# A minibinder interface with the repressor YtrA

The target is the bacterial HTH-type transcriptional repressor YtrA.

Target sequence: MTTLRIDPDSSRPPFEQLRRQLTDQILSRRLPAGTKLPAVRRLAADLALAPNTVARAYRELEAEGLLITRGRNGTTVAPVAAPTEENRHRAEELTAGYVAGMRELGFGDDAILMTLRQAL

Starting binder: MSLRERILFLLVKGYIIALMRKNGEITKKQFRELQADFYYNYDNLTKKIYKAGDKDAIELIELYEN

Co-folded model of the target and the binder:
Amino acid sequence: MTTLRIDPDSSRPPFEQLRRQLTDQILSRRLPAGTKLPAVRRLAADLALAPNTVARAYRELEAEGLLITRGRNGTTVAPVAAPTEENRHRAEELTAGYVAGMRELGFGDDAILMTLRQAL
Amino acid sequence: MSLRERILFLLVKGYIIALMRKNGEITKKQFRELQADFYYNYDNLTKKIYKAGDKDAIELIELYEN
Repeated sequence: MTTLRIDPDSSRPPFEQLRRQLTDQILSRRLPAGTKLPAVRRLAADLALAPNTVARAYRELEAEGLLITRGRNGTTVAPVAAPTEENRHRAEELTAGYVAGMRELGFGDDAILMTLRQAL
Repeated sequence: MSLRERILFLLVKGYIIALMRKNGEITKKQFRELQADFYYNYDNLTKKIYKAGDKDAIELIELYEN
């Protein structure tokens, strides 16, 4: 496992910080599929967190399909399938159409990004 | 295609994927697959951008992250 850092002064609860950091590492493949995670109590001790906090993060990541738990054999990073070529191409096509359309209306790059962010 | 153009298109794609999910246009499974693809490419492209010191491309990364 690469690096996990919990900031006790953050406005985000420790459970949320842990879940977000693990999600980022799994989806970016910095934690590859099949990587075995520490036992809940060990990770909780290492991060100075309550065991229930870590257990909740593991449970939620498992529910999202990012972790697999195999009883006493522990918890591992699940494989995440690549998008189909059709879905990848569709997303790229929509992206190119959006950028081209916005540029035709005279928008610069910053506005192109922020307009989408605001719609979320 | 310049590094700035590459990162612009990638960031826009990330937002479009999120919007498609919000609007119910793709399933949760499709969203997760596209999102994982985005994060992988984002990590690789931003490393390349920072190594190159491309200030114009870095400006877009900072806008996205802030």

All structures and outcomes here are computed rather than measured, with binding judged from modelled interfaces.

## The first helix and its neighbours

The variant E5N+I16E+I17T+Y40N ranks far worse than the starting design and cannot be placed reliably on YtrA. Binder Ile16 originally lies against target Leu94, Thr95, Tyr98 and Leu116. A charge in that largely nonpolar patch is a plausible cause, although the mutations are not tested separately.

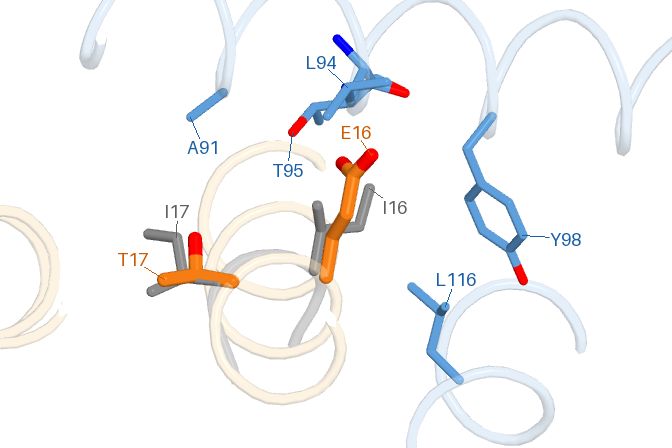
I16E and I17T overlaid on the earlier pose near Leu94, Tyr98 and Leu116, with old side chains gray, new ones orange and target residues blue. Each close-up shows one of several predicted models, with close polar atoms joined by dashes; the text counts only contacts that most of the models share.

Y15V+L34Y+Y40F+D43L ranks about level with the starting design, which remains the incumbent. Binder Val15 gives up the tyrosine's contact with target Leu113 and its hydrogen bond to Arg117. Binder Tyr34, meanwhile, reaches target Ala91 and hydrogen-bonds to the Asn87 backbone, so gains and losses may cancel.

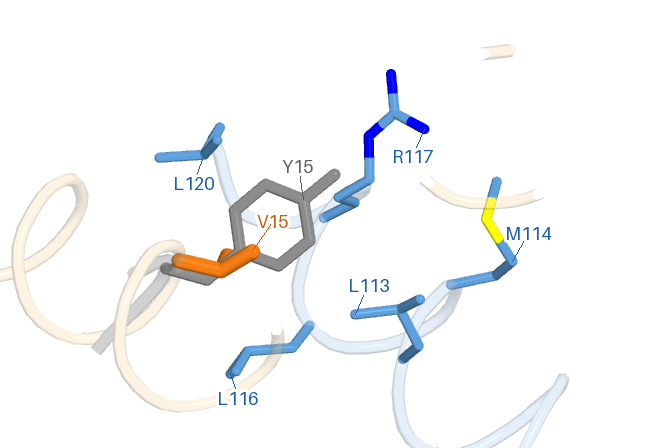
Y15V beside target Leu113, Leu116, Arg117 and Leu120.

L60F, in the third helix, has essentially no predicted effect. The ring rests against target Asp109, Asp110 and Leu113, which the leucine only grazes, but the added contact brings no evident benefit.

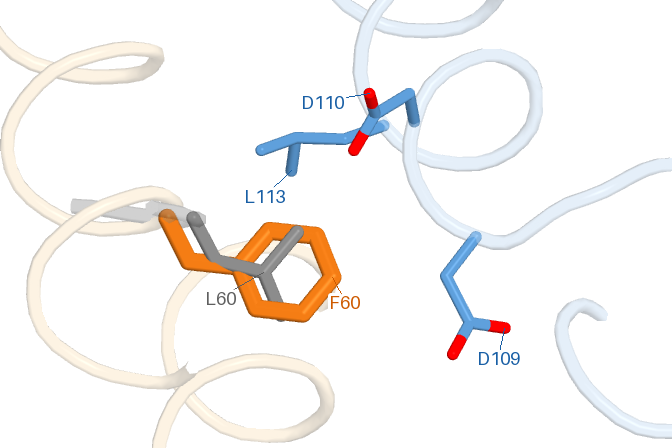
L60F beside target Asp109, Asp110 and Leu113.

A18I also leaves the ranking unchanged. Either side chain meets target Leu120. Elsewhere, binder Glu25 gains a salt bridge to target Arg90, while binder Ile16 loses touch with target Tyr98.

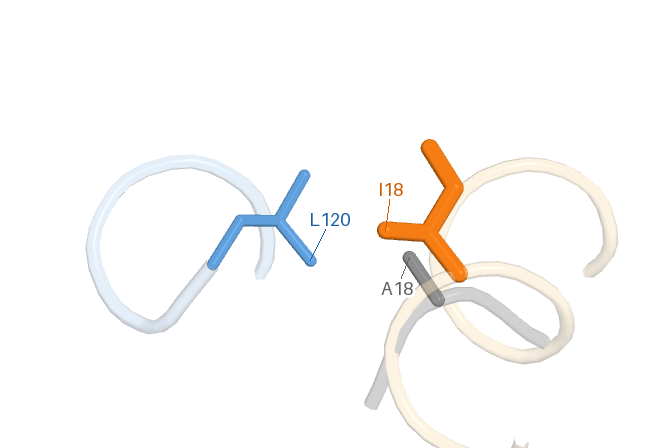
A18I beside target Leu120.

## The second helix

For D43W the predicted effect is positive, and this variant becomes the incumbent. The binder's aspartate only brushes target Ser28 and Arg30, whereas the tryptophan lies against Arg30, and binder Tyr40 now meets Ser28. A broad indole ring suits arginine's long side chain and flat, charged tip, which probably explains the gain.

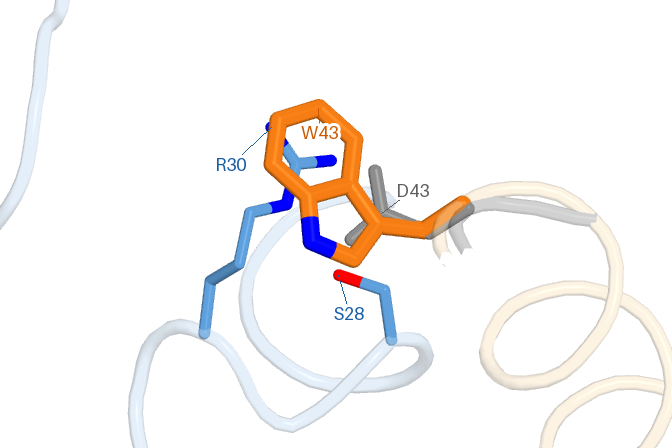
D43W beside target Ser28 and Arg30.

D37E ranks alongside the incumbent and is set aside. Both acids touch target Pro83 and form a salt bridge with Arg88. The longer glutamate adds some packing against that arginine, but the charge pairing is the same.

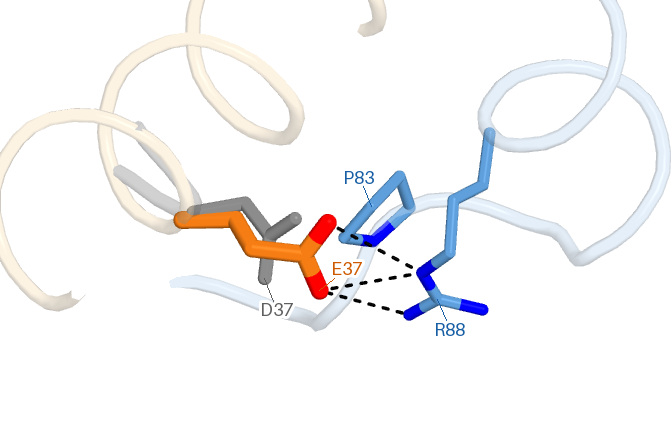
D37E beside target Pro83 and Arg88.

## Along the target's C-terminal helices

F9H makes no appreciable difference. The binder's histidine keeps the phenylalanine's contacts with target Thr95 and Val99 but loses Ala96. A smaller, more polar ring seems adequate here.

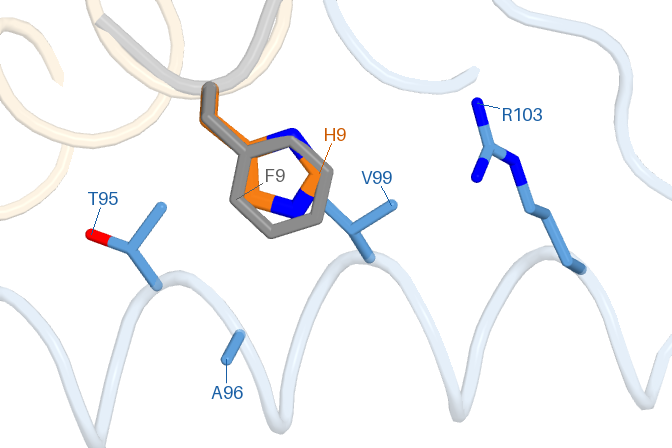
F9H beside target Thr95, Ala96 and Val99.

The predicted effect of E5K is neutral. Binder Glu5 forms a salt bridge with target Arg103, while the lysine finds no lasting partner. Since even charge reversal is tolerated, that bridge probably contributes little.

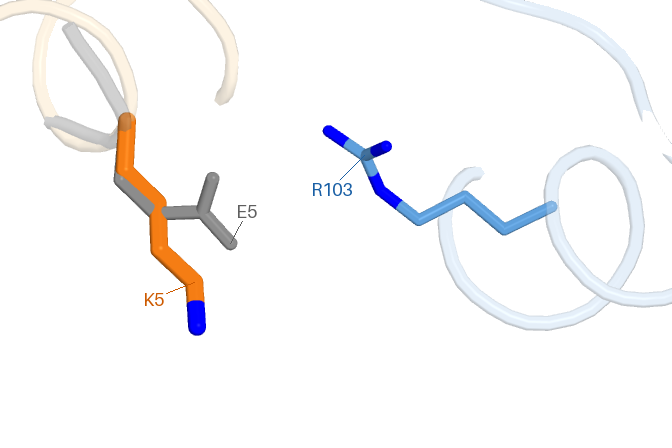
E5K beside target Arg103.

K13I+Y15S+L19E+Y39R ranks far below the incumbent, with no dependable binding geometry. In the incumbent, binder Lys13 pairs with target Glu92, binder Tyr15 and Leu19 cover target Leu120 and its neighbours, and binder Tyr39 meets target Leu27. Losing so much nonpolar cover probably matters, though no single mutation can be blamed.

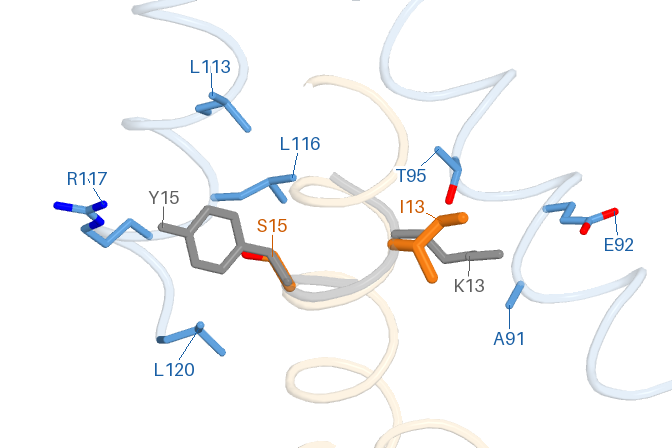
Y15S and K13I overlaid on the earlier pose near target Glu92, Leu113, Leu116 and Leu120.

With R4Q+L8V+V12P+L34E, the predicted effect is strongly negative and the pose is uncertain. Binder Val12 normally nestles among target Thr95, Tyr98, Val99 and Leu116. Proline lacks the backbone hydrogen a helix needs and may distort this segment, but the simultaneous loss of binder Arg4's salt bridge to target Asp109 could also contribute.

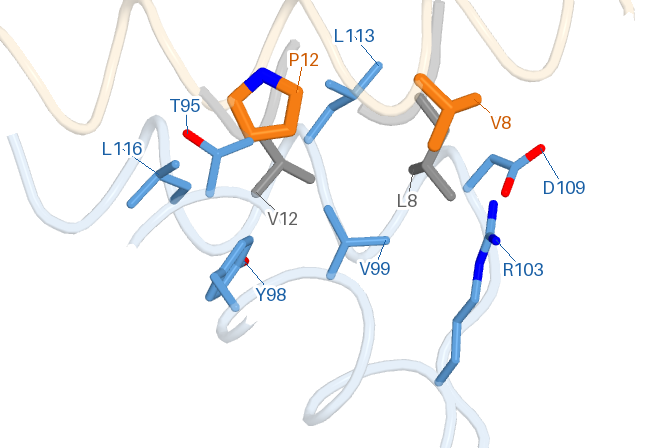
V12P and L8V near target Tyr98, Val99, Leu113 and Leu116.

K22R neither raises nor lowers the ranking. Arginine, like the binder's lysine, donates hydrogen bonds to the backbone of target Ala119 and Leu120, so either long, basic side chain appears to serve.

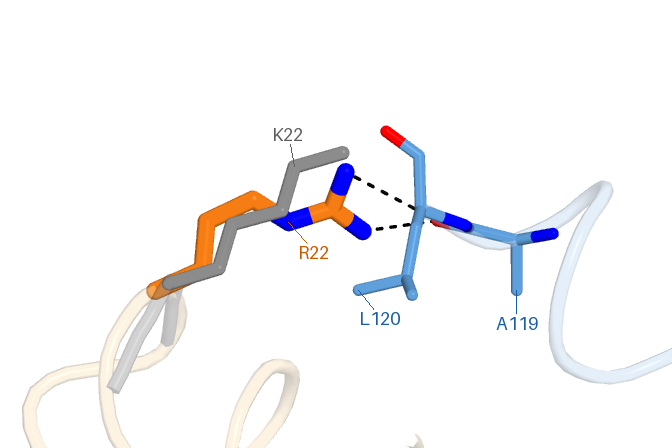
K22R beside target Ala119 and Leu120.

L8I+L11F+V12L+L34M ranks worse. Binder Leu12 reaches target Ile112 and Leu113 but abandons the valine's partners Thr95 and Val99, and binder Ile8 loses target Asp109. Every replacement is hydrophobic, which suggests that shape matters as well as nonpolar character.

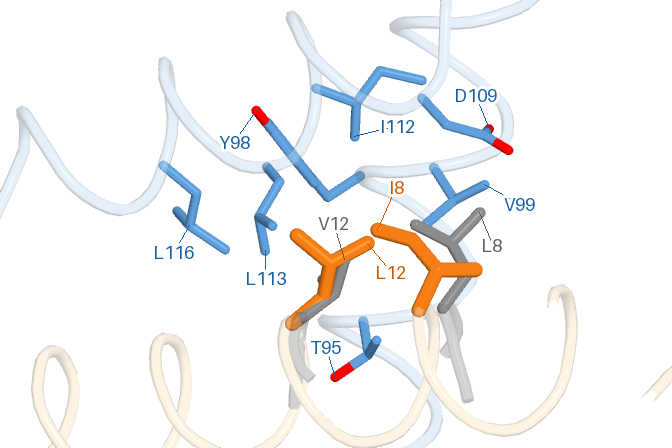
V12L and L8I near target Thr95, Val99, Ile112 and Leu113.

## Across the interface

A large drop in rank follows L19V+K22I+L34Y+Y39N, and the binder has no trustworthy placement. Isoleucine cannot supply binder Lys22's side-chain hydrogen bonds, valine shortens the reach toward target Ala119 and Leu120, and asparagine removes the ring beside target Asp24, Leu27 and Ser28. L34Y was tolerated in an earlier combination, making these other changes likelier causes.

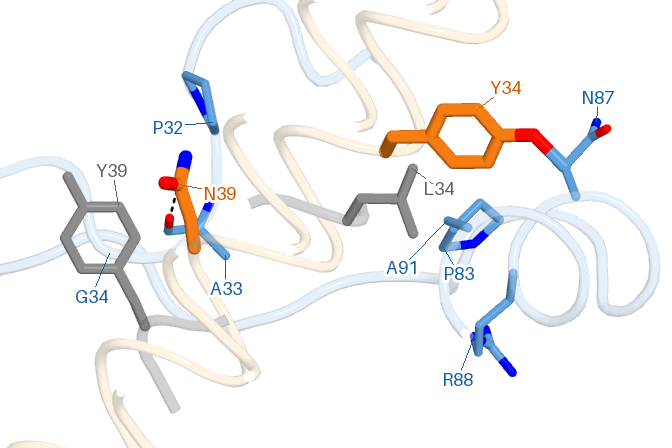
L34Y and Y39N in a view showing target Pro83, Asn87, Arg88 and Ala91.

L8Y holds level with the incumbent. The tyrosine keeps the leucine's contacts, adds target Val99 and hydrogen-bonds to the Asp109 backbone. Binder Phe9 and Leu11 lose contacts, however, perhaps offsetting the gain.

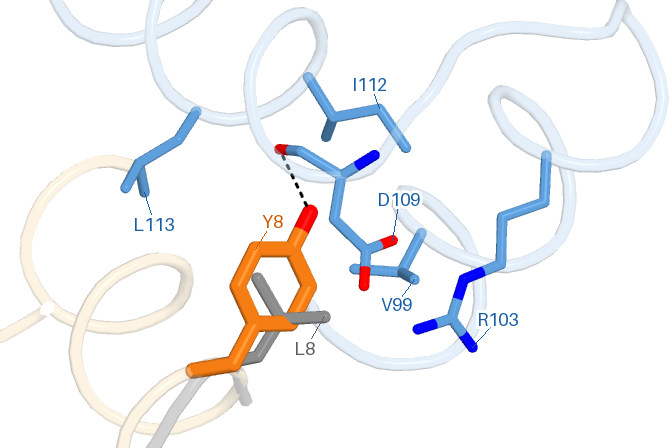
L8Y beside target Val99, Asp109 and Leu113.

R4Y+F9L+I16Y+L63F has a strongly negative predicted effect and yields no credible pose. A tyrosine may be too bulky for binder Ile16's place among target Leu94, Tyr98 and Leu116. That remains an inference, since the variant also removes binder Arg4's salt bridge and alters other packing residues.

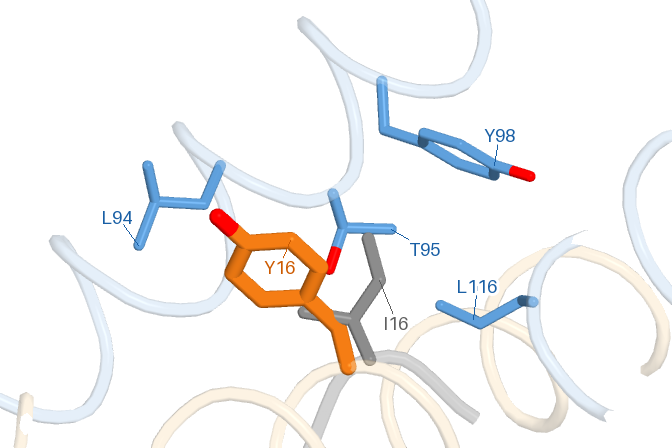
I16Y near target Leu94, Thr95, Tyr98 and Leu116.

With E5Y, the ranking stays about where it is. The binder's tyrosine leans on target Arg103 in place of the salt bridge, further evidence that this position is permissive.

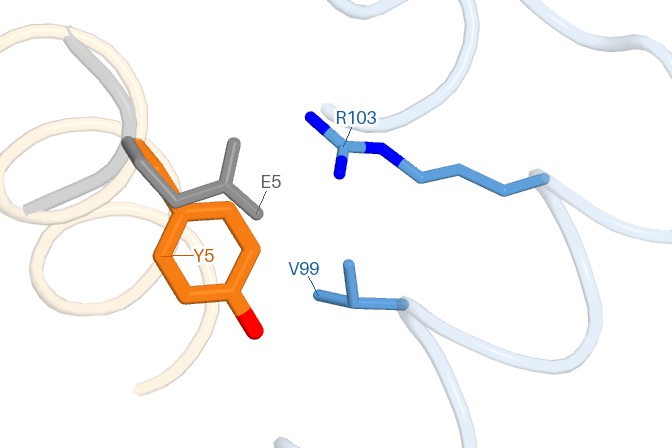
E5Y beside target Val99 and Arg103.

Y15L+Q35E+D37E+Y64F ranks better and takes over as the incumbent. Binder Leu15 keeps target Leu113 and Leu116, a good chemical match, but relinquishes Arg117 and Leu120. Binder Glu35 still meets target Leu27, Glu37 retains the bridge to target Arg88, and Phe64 preserves a backbone hydrogen bond to target Arg117. Binder Asn66 adds its own backbone bond to that arginine, and Trp43 gains target Ser28. D37E was neutral alone, and the improvement cannot be assigned to any one mutation.

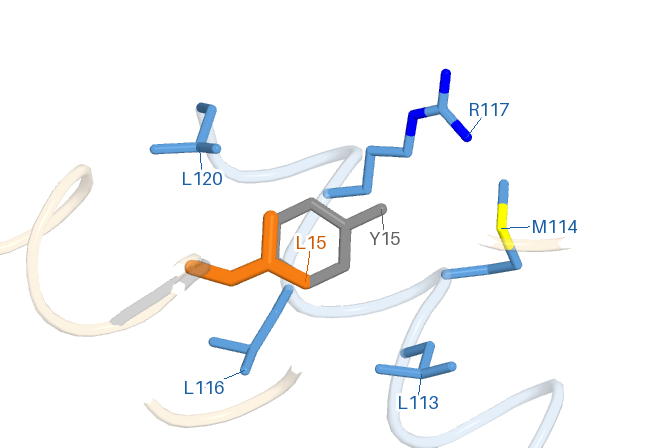
Y15L beside target Leu113, Leu116, Arg117 and Leu120.

## Beside the target's proline-containing loop

Against the new incumbent, A18D+K22R+L34I+A36E ranks far worse. Binder Ala36 fits against target Leu27 and Val80, whereas glutamate keeps no stable contact. Binder Ile34 shifts from target Pro83 to Thr84 and Arg88, and binder Asp18 puts a charge beside target Leu120. K22R was harmless alone, so acids at formerly nonpolar sites are plausible, though unproven, causes.

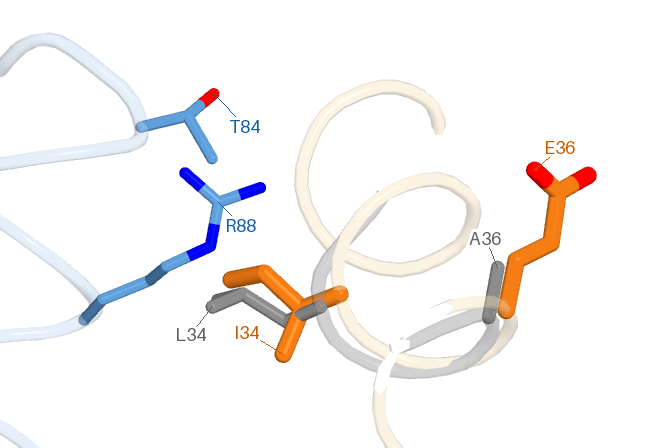
L34I and A36E near target Thr84 and Arg88, with the old binder overlaid on the new pose.

The predicted effect of E33M is negative. Methionine touches the same target residues as the glutamate, Ala81, Ala82 and Pro83, so local contacts do not explain the result. Elsewhere, binder Val12 loses target Leu116 and binder Arg32 loses target Val80.

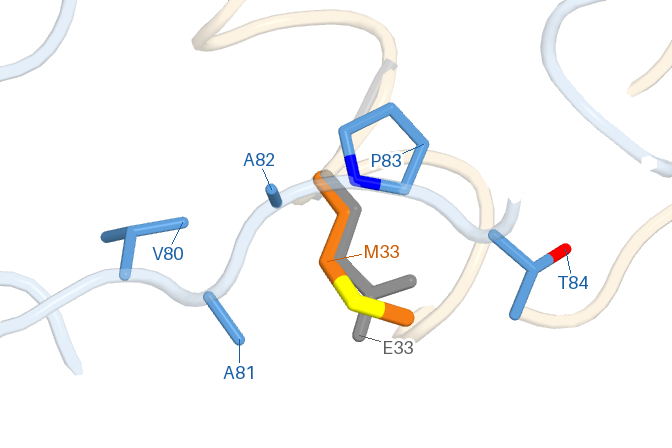
E33M beside target Ala81, Ala82 and Pro83.

## What YtrA asks of a binder

The best design carries D43W together with Y15L+Q35E+D37E+Y64F. It ranks better than the start, and its interface is predicted with confidence.

Final binder: MSLRERILFLLVKGLIIALMRKNGEITKKQFRELEAEFYYNYWNLTKKIYKAGDKDAIELIELFEN

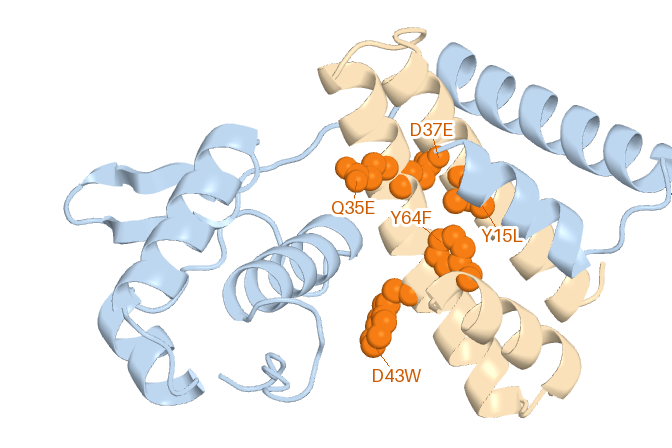
The final complex, with the target pale blue, the binder pale orange and side chains that differ from the start as orange spheres.

The predictions favor a nonpolar first-helix face, formed by binder Leu8, Val12, Leu15, Ile16 and Leu19, against target Leu94, Tyr98, Val99, Leu113, Leu116 and Leu120. Compact aliphatic side chains appear to suit positions 12 and 16, while position 8 also accepts tyrosine. Lysine or arginine at binder position 22 bonds to the target's C-terminal backbone, and positions 5 and 9 tolerate some variation.

On the second helix, the clearest single gain comes from tryptophan at position 43, against target Arg30. The favored design also keeps glutamate at 33, an acid at 37 for target Arg88, and a small Ala36 and aromatic Tyr39 beside target Leu27.

The predictions argue against methionine at binder position 33 and, on evidence from combined mutations only, against proline at 12, tyrosine at 16, loss of the ring at 39, and acids at the nonpolar positions 16, 18, 19, 34 and 36. Extra contacts alone often leave predicted binding unchanged.